The starting design was a 68-residue minibinder whose two helices lay against HisH, a subunit of imidazole glycerol phosphate synthase.

Target sequence: MKLIGIIDYQMSNLYSVCKAIEQVNAVPKIISNPEELKTISKIILPGVGSFDSAIHSLQKKNFIEPLKTYIKNGMPFLGICLGFQLLMQNSEEGKLEGLGIIQGKVKKFDKHLVRNIPHIGWNSIQITNEKSPLWVDFNTNLWFYFIHSYYVCLDNKNIESAFVKYGNLNFTVAISLDNIMAVQFHPEKSSQSGLTILKNFTKMS

Starting binder sequence: VDEFTAEELREMLEEAYMEFEEAVDEFAELFNKNGIKNPEEIQKYSRKFDEKDEAVEEAYRAYRRAKQ

Predicted structure:
């Protein structure tokens, strides 16, 4: 039975992620310090809250370099919501550098392009990379739950695997690059469509 | 007030999660089956959903503190 590591840096809602992993027949393990990564073949970096607070918490718990090393070694990784944004170089939300694993930055929604900030509620995605492991066995209903005021702007859109339309703005909501997956929406809160993504992640090798 | 035991907090957490899952299923069915497209309606249901999600988070943190 495979363990799925769920990184706990005191900035995340872990329970729903753990329950969703159980529902797809995997075993969640909360990872509270970097040494525990040695026994884990797949990890999820969830996240809620501000960009700088998350980076500070990761630094304080000594996760920064171990996470970068883990990902560089090719182990499957899934970033969820803030965990997607933390992969970027920086964010307009804060002043601290992100993990810098993915070239890009996080920007705040411009109220002249979108009607409401935050982008909250269910919205449909459009898949741009059918080859991504995330989309295996996907039906045509691509509605997911979103709640965020900032969005990822990639330097290289070749790694984008899905986007959404929100007002007059199209923005990236999923990436797939080798072992690195990340989504802006919350699969753990998106019913069967979200569980399918988590199931597909647990099957990655 | 700190009147709840760890076991009582675990039960409250499980109840909160059950309510959250019901909301997840209700909203998924509304969007999948009925195709809700009105932005104000989407936002209204989303706020109700967010309240259930926040209740799970609060219950979980209380439970974890009681276990530490």
């Amino acid at each position: 039975m495979k363990l799925i590591g769920i990184i706990d840096y005191q900035m995340s809602n872990l329970y729903s992620v753990c329950k969703a992993i159980e529902q797809v027949n995997a075993v969640p393990k909360i990872i509270s310090n970097p040494e525990e990564l040695k026994t884990i073949s797949k990890i999820i970096l969830p996240g809620v809250g501000s960009f700088d607070s998350a980076i500070h918490s990761l630094q304080k718990k000594n996760f920064i370099e171990p996470l970068k090393t883990y990902i560089k070694n090719g182990m499957p990784f899934l970033g969820i919501c803030l965990g997607f944004q933390l992969l970027m170089q920086n964010s307009e939300e804060g002043k601290l550098e992100g993990l810098g694993i993915i070239q890009g930055k996080v920007k705040k929604f411009d109220k002249h392009l979108v009607r409401n900030i935050p982008h909250i509620g269910w919205n449909s995605i459009q898949i741009t990379n059918e080859k991504s492991p995330l989309w295996v066995d996907f039906n045509t209903n691509l509605w997911f739950y979103f709640i965020h005021s900032y969005y990822v702007c990639l330097d290289n859109k070749n790694i984008e695997s899905a986007f959404v339309k929100y007002g007059n703005l199209n923005f990236t909501v999923a990436i797939s690059l080798d072992n690195i997956m990340a989504v802006q929406f919350h699969p753990e809160k998106s019913s069967q469509s979200g569980l399918t993504i988590l199931k597909n992640f647990t099957k990655m090798s | 007030v700190d009147e709840f035991t760890a076991e009582e907090l675990r039960e409250m957490l499980e109840e909160a999660y059950m309510e959250f899952e019901e909301a997840v299923d209700e909203f998924a069915e509304l969007f999948n089956k009925n195709g809700i497209k009105n932005p104000e309606e989407i936002q209204k249901y989303s706020r109700k959903f967010d309240e259930k999600d926040e209740a799970v988070e609060e219950a979980y943190r209380a439970y974890r503190r009681a276990k530490q």

All structures and outcomes here were computed rather than measured, with each swap's effect inferred from the predicted interface.

At one end of the interface, binder L13, Y17, V56 and Y60 gathered around target Y15, and binder R64 formed a salt bridge with target D8. In the middle, binder F20, F49 and D53 met target K189. At the other end, binder F27, A28 and F31 rested on target W122.

## Mutant 1

With L to M at position 13 and F to Y at position 49, affinity for the target was predicted to decrease. Binder L13 had packed against target Y15, and binder F49 against target Y145 and K189. The mutant could not be placed reliably, so its contacts were unknown. Methionine's flexibility or tyrosine's added hydroxyl may have suited these sites poorly. Neither swap was kept.

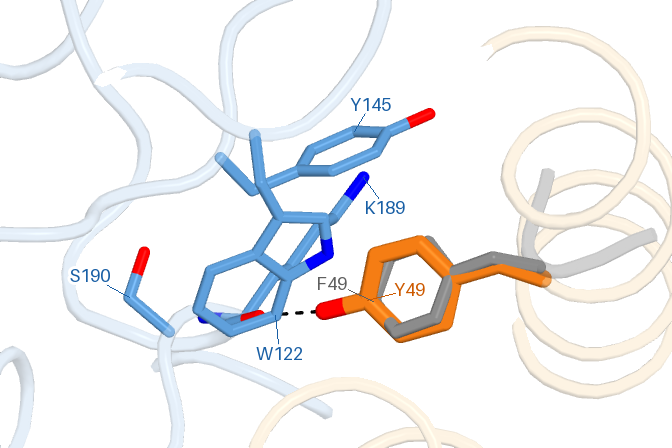
F to Y at binder position 49 near target W122, Y145, K189 and S190, with the old side chain gray, the new one orange and target residues blue. The close-ups each come from a single predicted structure, whose polar contacts are dashed; the text follows the consensus of the predictions, so the two can differ.

## Mutant 2

Given L to I at position 13 and R to E at position 61, modelled binding dropped. Again no dependable pose emerged. Binder R61 had made no lasting target contact, which cast suspicion on isoleucine, whose branch near the backbone might fit target Y15 less well. The charge reversal could also have mattered, and both swaps were discarded.

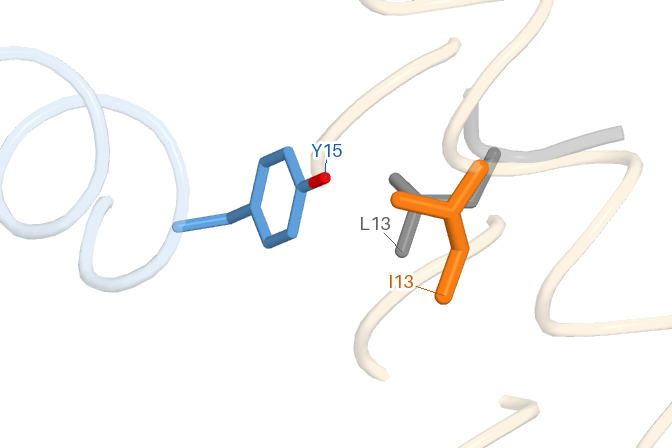
L to I at binder position 13, beside target Y15.

## Mutant 3

Against the best design so far, L to F at position 13, F to Q at position 27 and E to K at position 40 gave far weaker predicted binding. The pose was uncertain. The mutant put a bulky ring where leucine had met target Y15 and a polar amide where phenylalanine had met target W122, while binder E40 had lacked a steady contact. Either packing change could have been costly, and the starting design was retained.

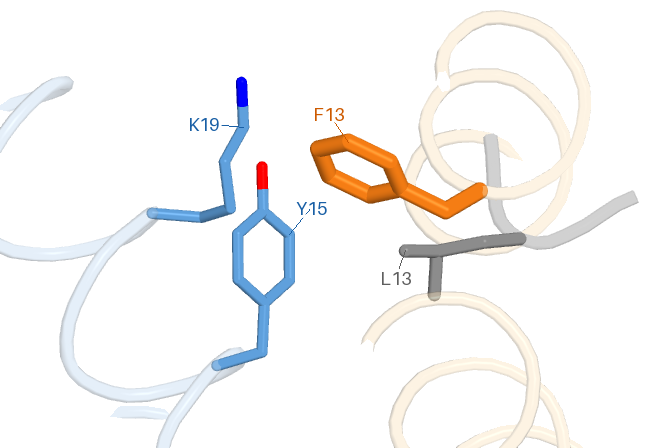
L to F at binder position 13, near target Y15 and K19.

## Mutant 4

With F to Y at position 27, P to E at position 39 and S to A at position 46, affinity was expected to increase. Binder Y27 preserved the ring packing on target W122. Binder E39 hydrogen-bonded to target N116, whereas proline had made no steady contact. Binder A46 sat against target I120 as serine had, offering a less polar partner that also favors helices. Any of these could have helped, and the mutant became the best design so far.

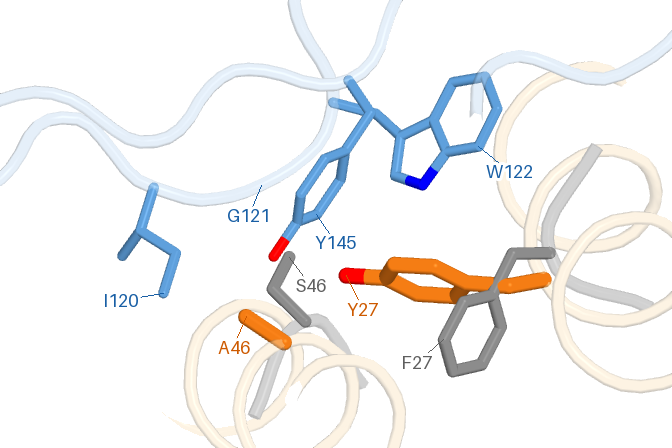
S to A at binder position 46 and F to Y at position 27, with target I120, G121, W122 and Y145.

## Mutant 5

Computed binding, given D to E at position 53 and R to K at position 64, fell sharply. Binder D53 had formed a salt bridge with target K189, and binder R64 with target D8. Both charges were conserved, yet the mutant had no trustworthy pose. At least one pairing probably depended on geometry, since glutamate is longer than aspartate and lysine lacks arginine's broad, flat tip. Both original residues stayed.

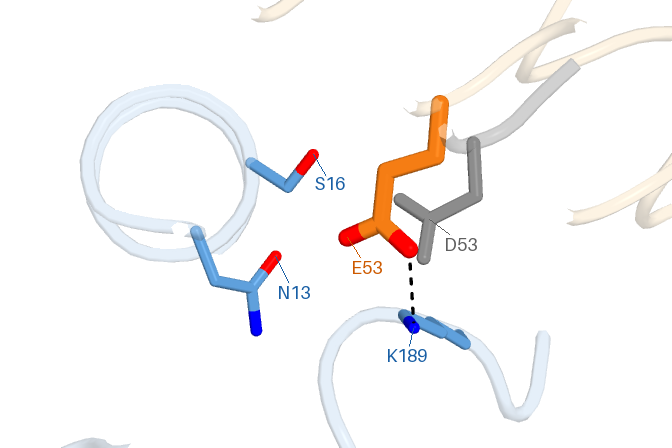
D to E at binder position 53, with target N13, S16 and K189.

## Mutant 6

Relative to the best design so far, Y to P at position 17, D to T at position 53 and Y to N at position 60 made predicted binding much weaker. No reliable placement was found. Binder Y17 had lain across target Y15, S16 and K19 and hydrogen-bonded to Q23, and binder Y60 had covered target L14 and Y15. Losing both rings and the charge facing target K189, while putting proline in a helix, offered several plausible causes. Nothing was carried forward.

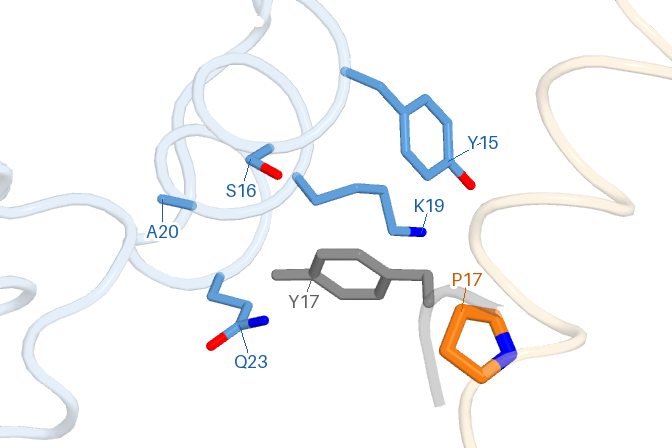
Y to P at binder position 17, laid onto the earlier design's pose, near target Y15, S16, K19 and Q23.

## Mutant 7

With D to K at position 25 and F to L at position 49, predicted affinity increased. Binder K25 only grazed target S191, to which aspartate had hydrogen-bonded. Binder L49 kept the packing on target Y145 but lost that on K189. Meanwhile binder Q43 settled against target I120, and binder A46 gained packing and a backbone hydrogen bond with target Y145. The smaller leucine may have let the second helix sit closer, although its effect was not isolated. Both swaps were kept.

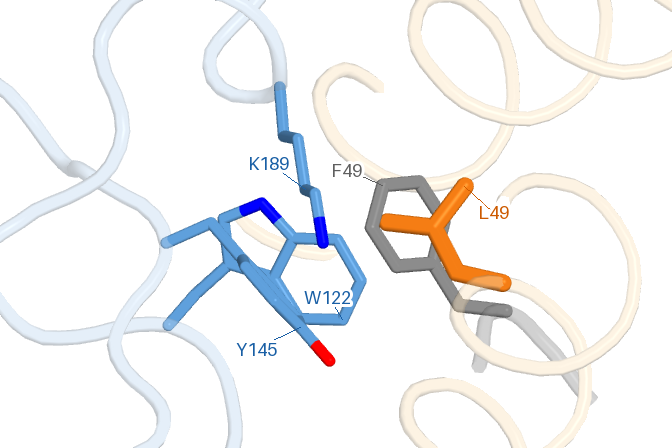
F to L at binder position 49, with target W122, Y145 and K189.

## Mutant 8

Modelled binding rose given N to R at position 32 and D to E at position 50. Binder D50 had scarcely reached target Y145, I147 and K189. The longer E50 packed against Y145 and I147, hydrogen-bonded to Y145 and formed a salt bridge with K189. That reach probably outweighed the losses: binder R32 gave up asparagine's contact with target W143, and the Q43 packing and A46 backbone bond disappeared. This mutant became the best design so far.

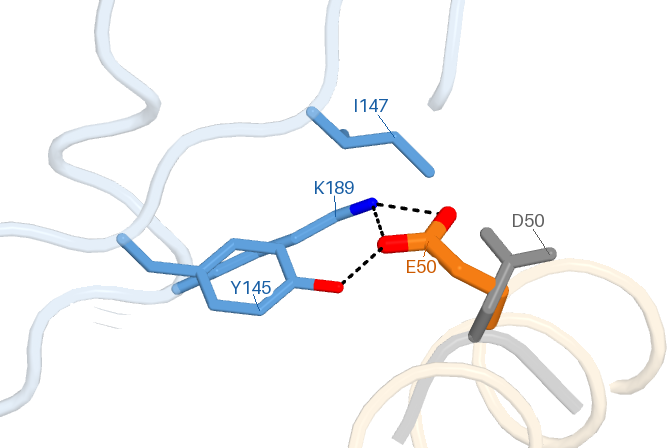
D to E at binder position 50, with target Y145, I147 and K189.

## Mutant 9

Compared with the best design so far, V to L at position 1 and F to A at position 31 gave roughly equivalent predicted binding. Neither residue at binder position 1 engaged the target steadily. Binder A31 still touched target W122 but no longer reached W143, suggesting that the phenylalanine ring contributed little. The swaps were not adopted.

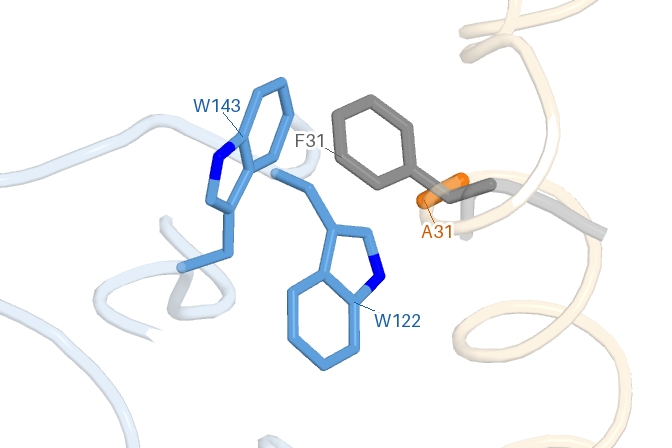
F to A at binder position 31, beside target W122 and W143.

## Mutant 10

With Q to N at position 43 and E to S at position 50, affinity was predicted to decrease steeply. Binder position 43 merely brushed target N116 and I120 before and after. The short, neutral S50 lost the salt bridge to target K189 and the hydrogen bond to Y145, and hardly met Y145 or I147. That made it the likelier cause, and both swaps were dropped.

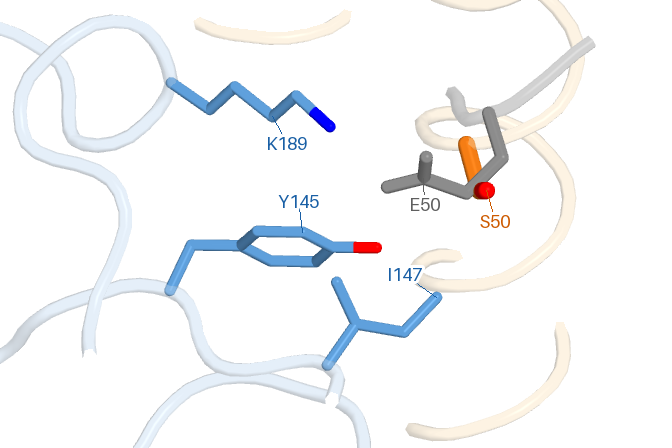
E to S at binder position 50, with target Y145, I147 and K189.

## Mutant 11

Given F to Y at position 31 and Y to M at position 60, computed binding stayed about level. Binder Y31 packed on target W122 and W143 just as phenylalanine had. Binder M60 held target L14 and Y15 but lost tyrosine's contact with I30. New packing of binder I42 on target I120 and binder E57 on target L14 may have compensated. The best design so far was unchanged.

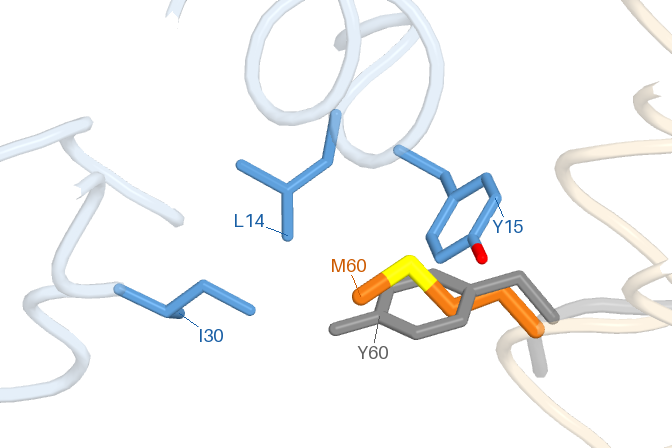
Y to M at binder position 60, with target L14, Y15 and I30.

## Mutant 12

Set against the best design so far, E to L at position 21 and F to M at position 31 were about equal in predicted binding. Binder L21 could not make glutamate's hydrogen bond to target Q23, while binder M31 maintained contact with target W122 and W143. Neither that bond nor a ring at position 31 appeared essential. Neither swap was retained.

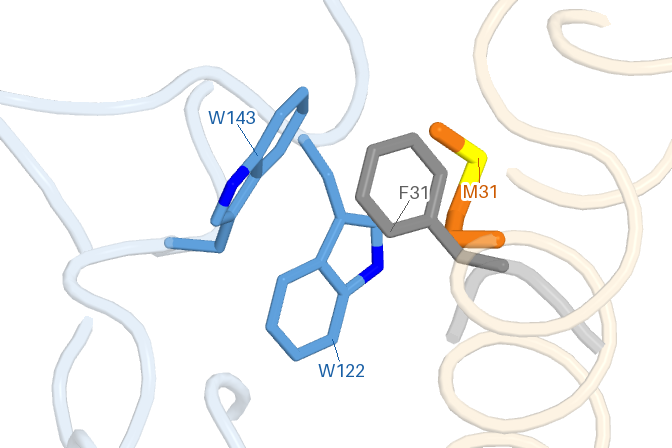
F to M at binder position 31, beside target W122 and W143.

## Mutant 13

With L to I at position 13, Y to D at position 17 and V to Y at position 24, expected affinity decreased greatly. The pose was unresolved. Binder L13 and Y17 had both packed on target Y15, and aspartate offered little surface to replace the ring. Tyrosine may also have crowded target K189 and S191, where binder V24 had fitted. All three swaps were set aside.

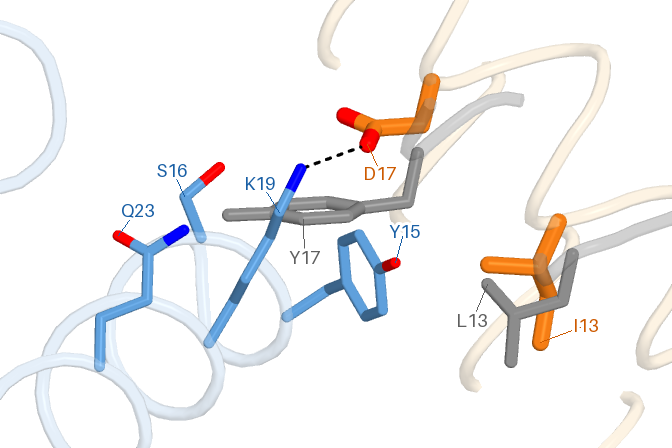
Y to D at binder position 17 and L to I at position 13, with target Y15, S16, K19 and Q23.

## Mutant 14

Predicted binding, given I to T at position 42 and E to V at position 50, dropped a long way. Binder position 42 was marginal with either residue. Binder V50, like serine before it, barely reached target Y145 and I147 and made no salt bridge. Binder Q43 regained target I120, but binder V24 lost target K189. Position 50 again seemed to need both length and charge, and the mutant was not kept.

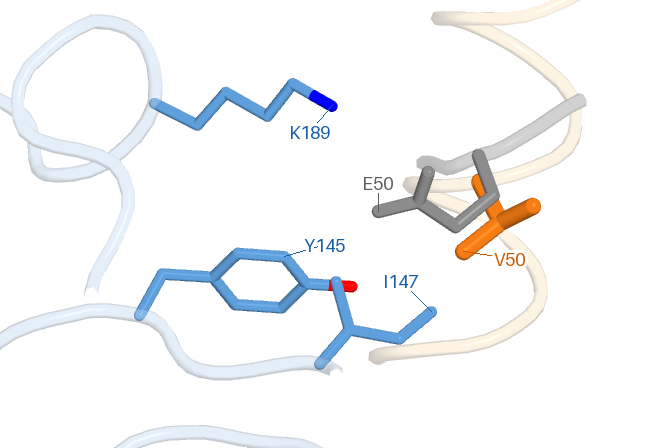
E to V at binder position 50, with target Y145, I147 and K189.

## Mutant 15

Versus the best design so far, I to N at position 42 and Y to F at position 60 gave stronger predicted binding. Binder N42 hydrogen-bonded to the backbone of target I120, which isoleucine had only skimmed. Binder F60 preserved the packing on target L14, Y15 and I30, so the hydroxyl seemed dispensable in this nonpolar patch. Binder E57 gained contact with target L14, while binder E39 lost its hydrogen bond to target N116. Both swaps were kept, though their contributions could not be separated.

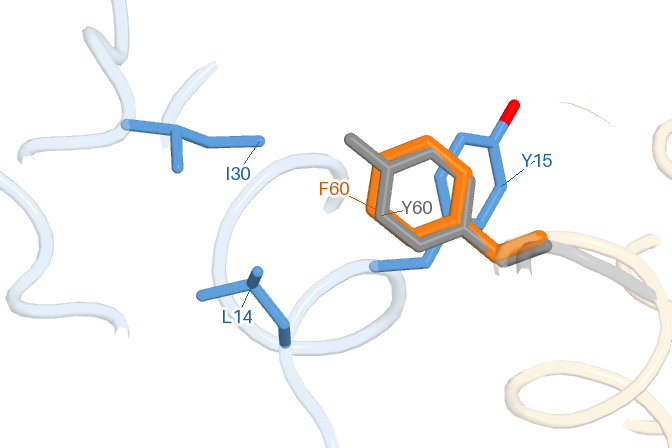
Y to F at binder position 60, with target L14, Y15 and I30.

## What the predictions favored

Mutant 15, which also carried the swaps of mutants 4, 7 and 8, was the best overall. Its interface was modelled with confidence, and its predicted binding far exceeded that of the start.

Final binder sequence: VDEFTAEELREMLEEAYMEFEEAVKEYAELFRKNGIKNEEENQKYARKLEEKDEAVEEAFRAYRRAKQ

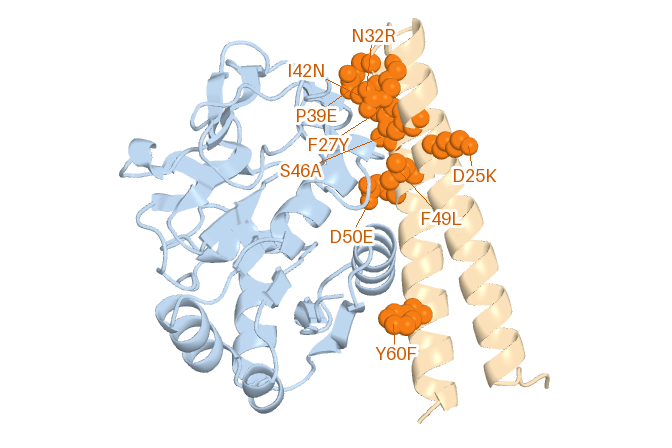
The whole final complex, with the target pale blue, the binder pale orange and side chains that differ from the start as orange spheres.

The predictions favored nonpolar packing around target Y15 from binder L13, Y17, V56 and F60, with methionine tolerated at position 60. At target K189 they favored acids of suitable length, binder E50 and D53, alongside F20, V24 and L49. Binder R64 paired with target D8. Near target I120 and W122, the preferred design used an amide at position 42, alanine at 46 and an aromatic ring at 27. Positions 21 and 31 appeared permissive.

The changes to avoid, although each was tried only alongside others, were replacing L13, removing the ring at 17 or 27, putting a short neutral residue at 50, and altering the salt-bridging residues at 53 and 64, even with the charge preserved.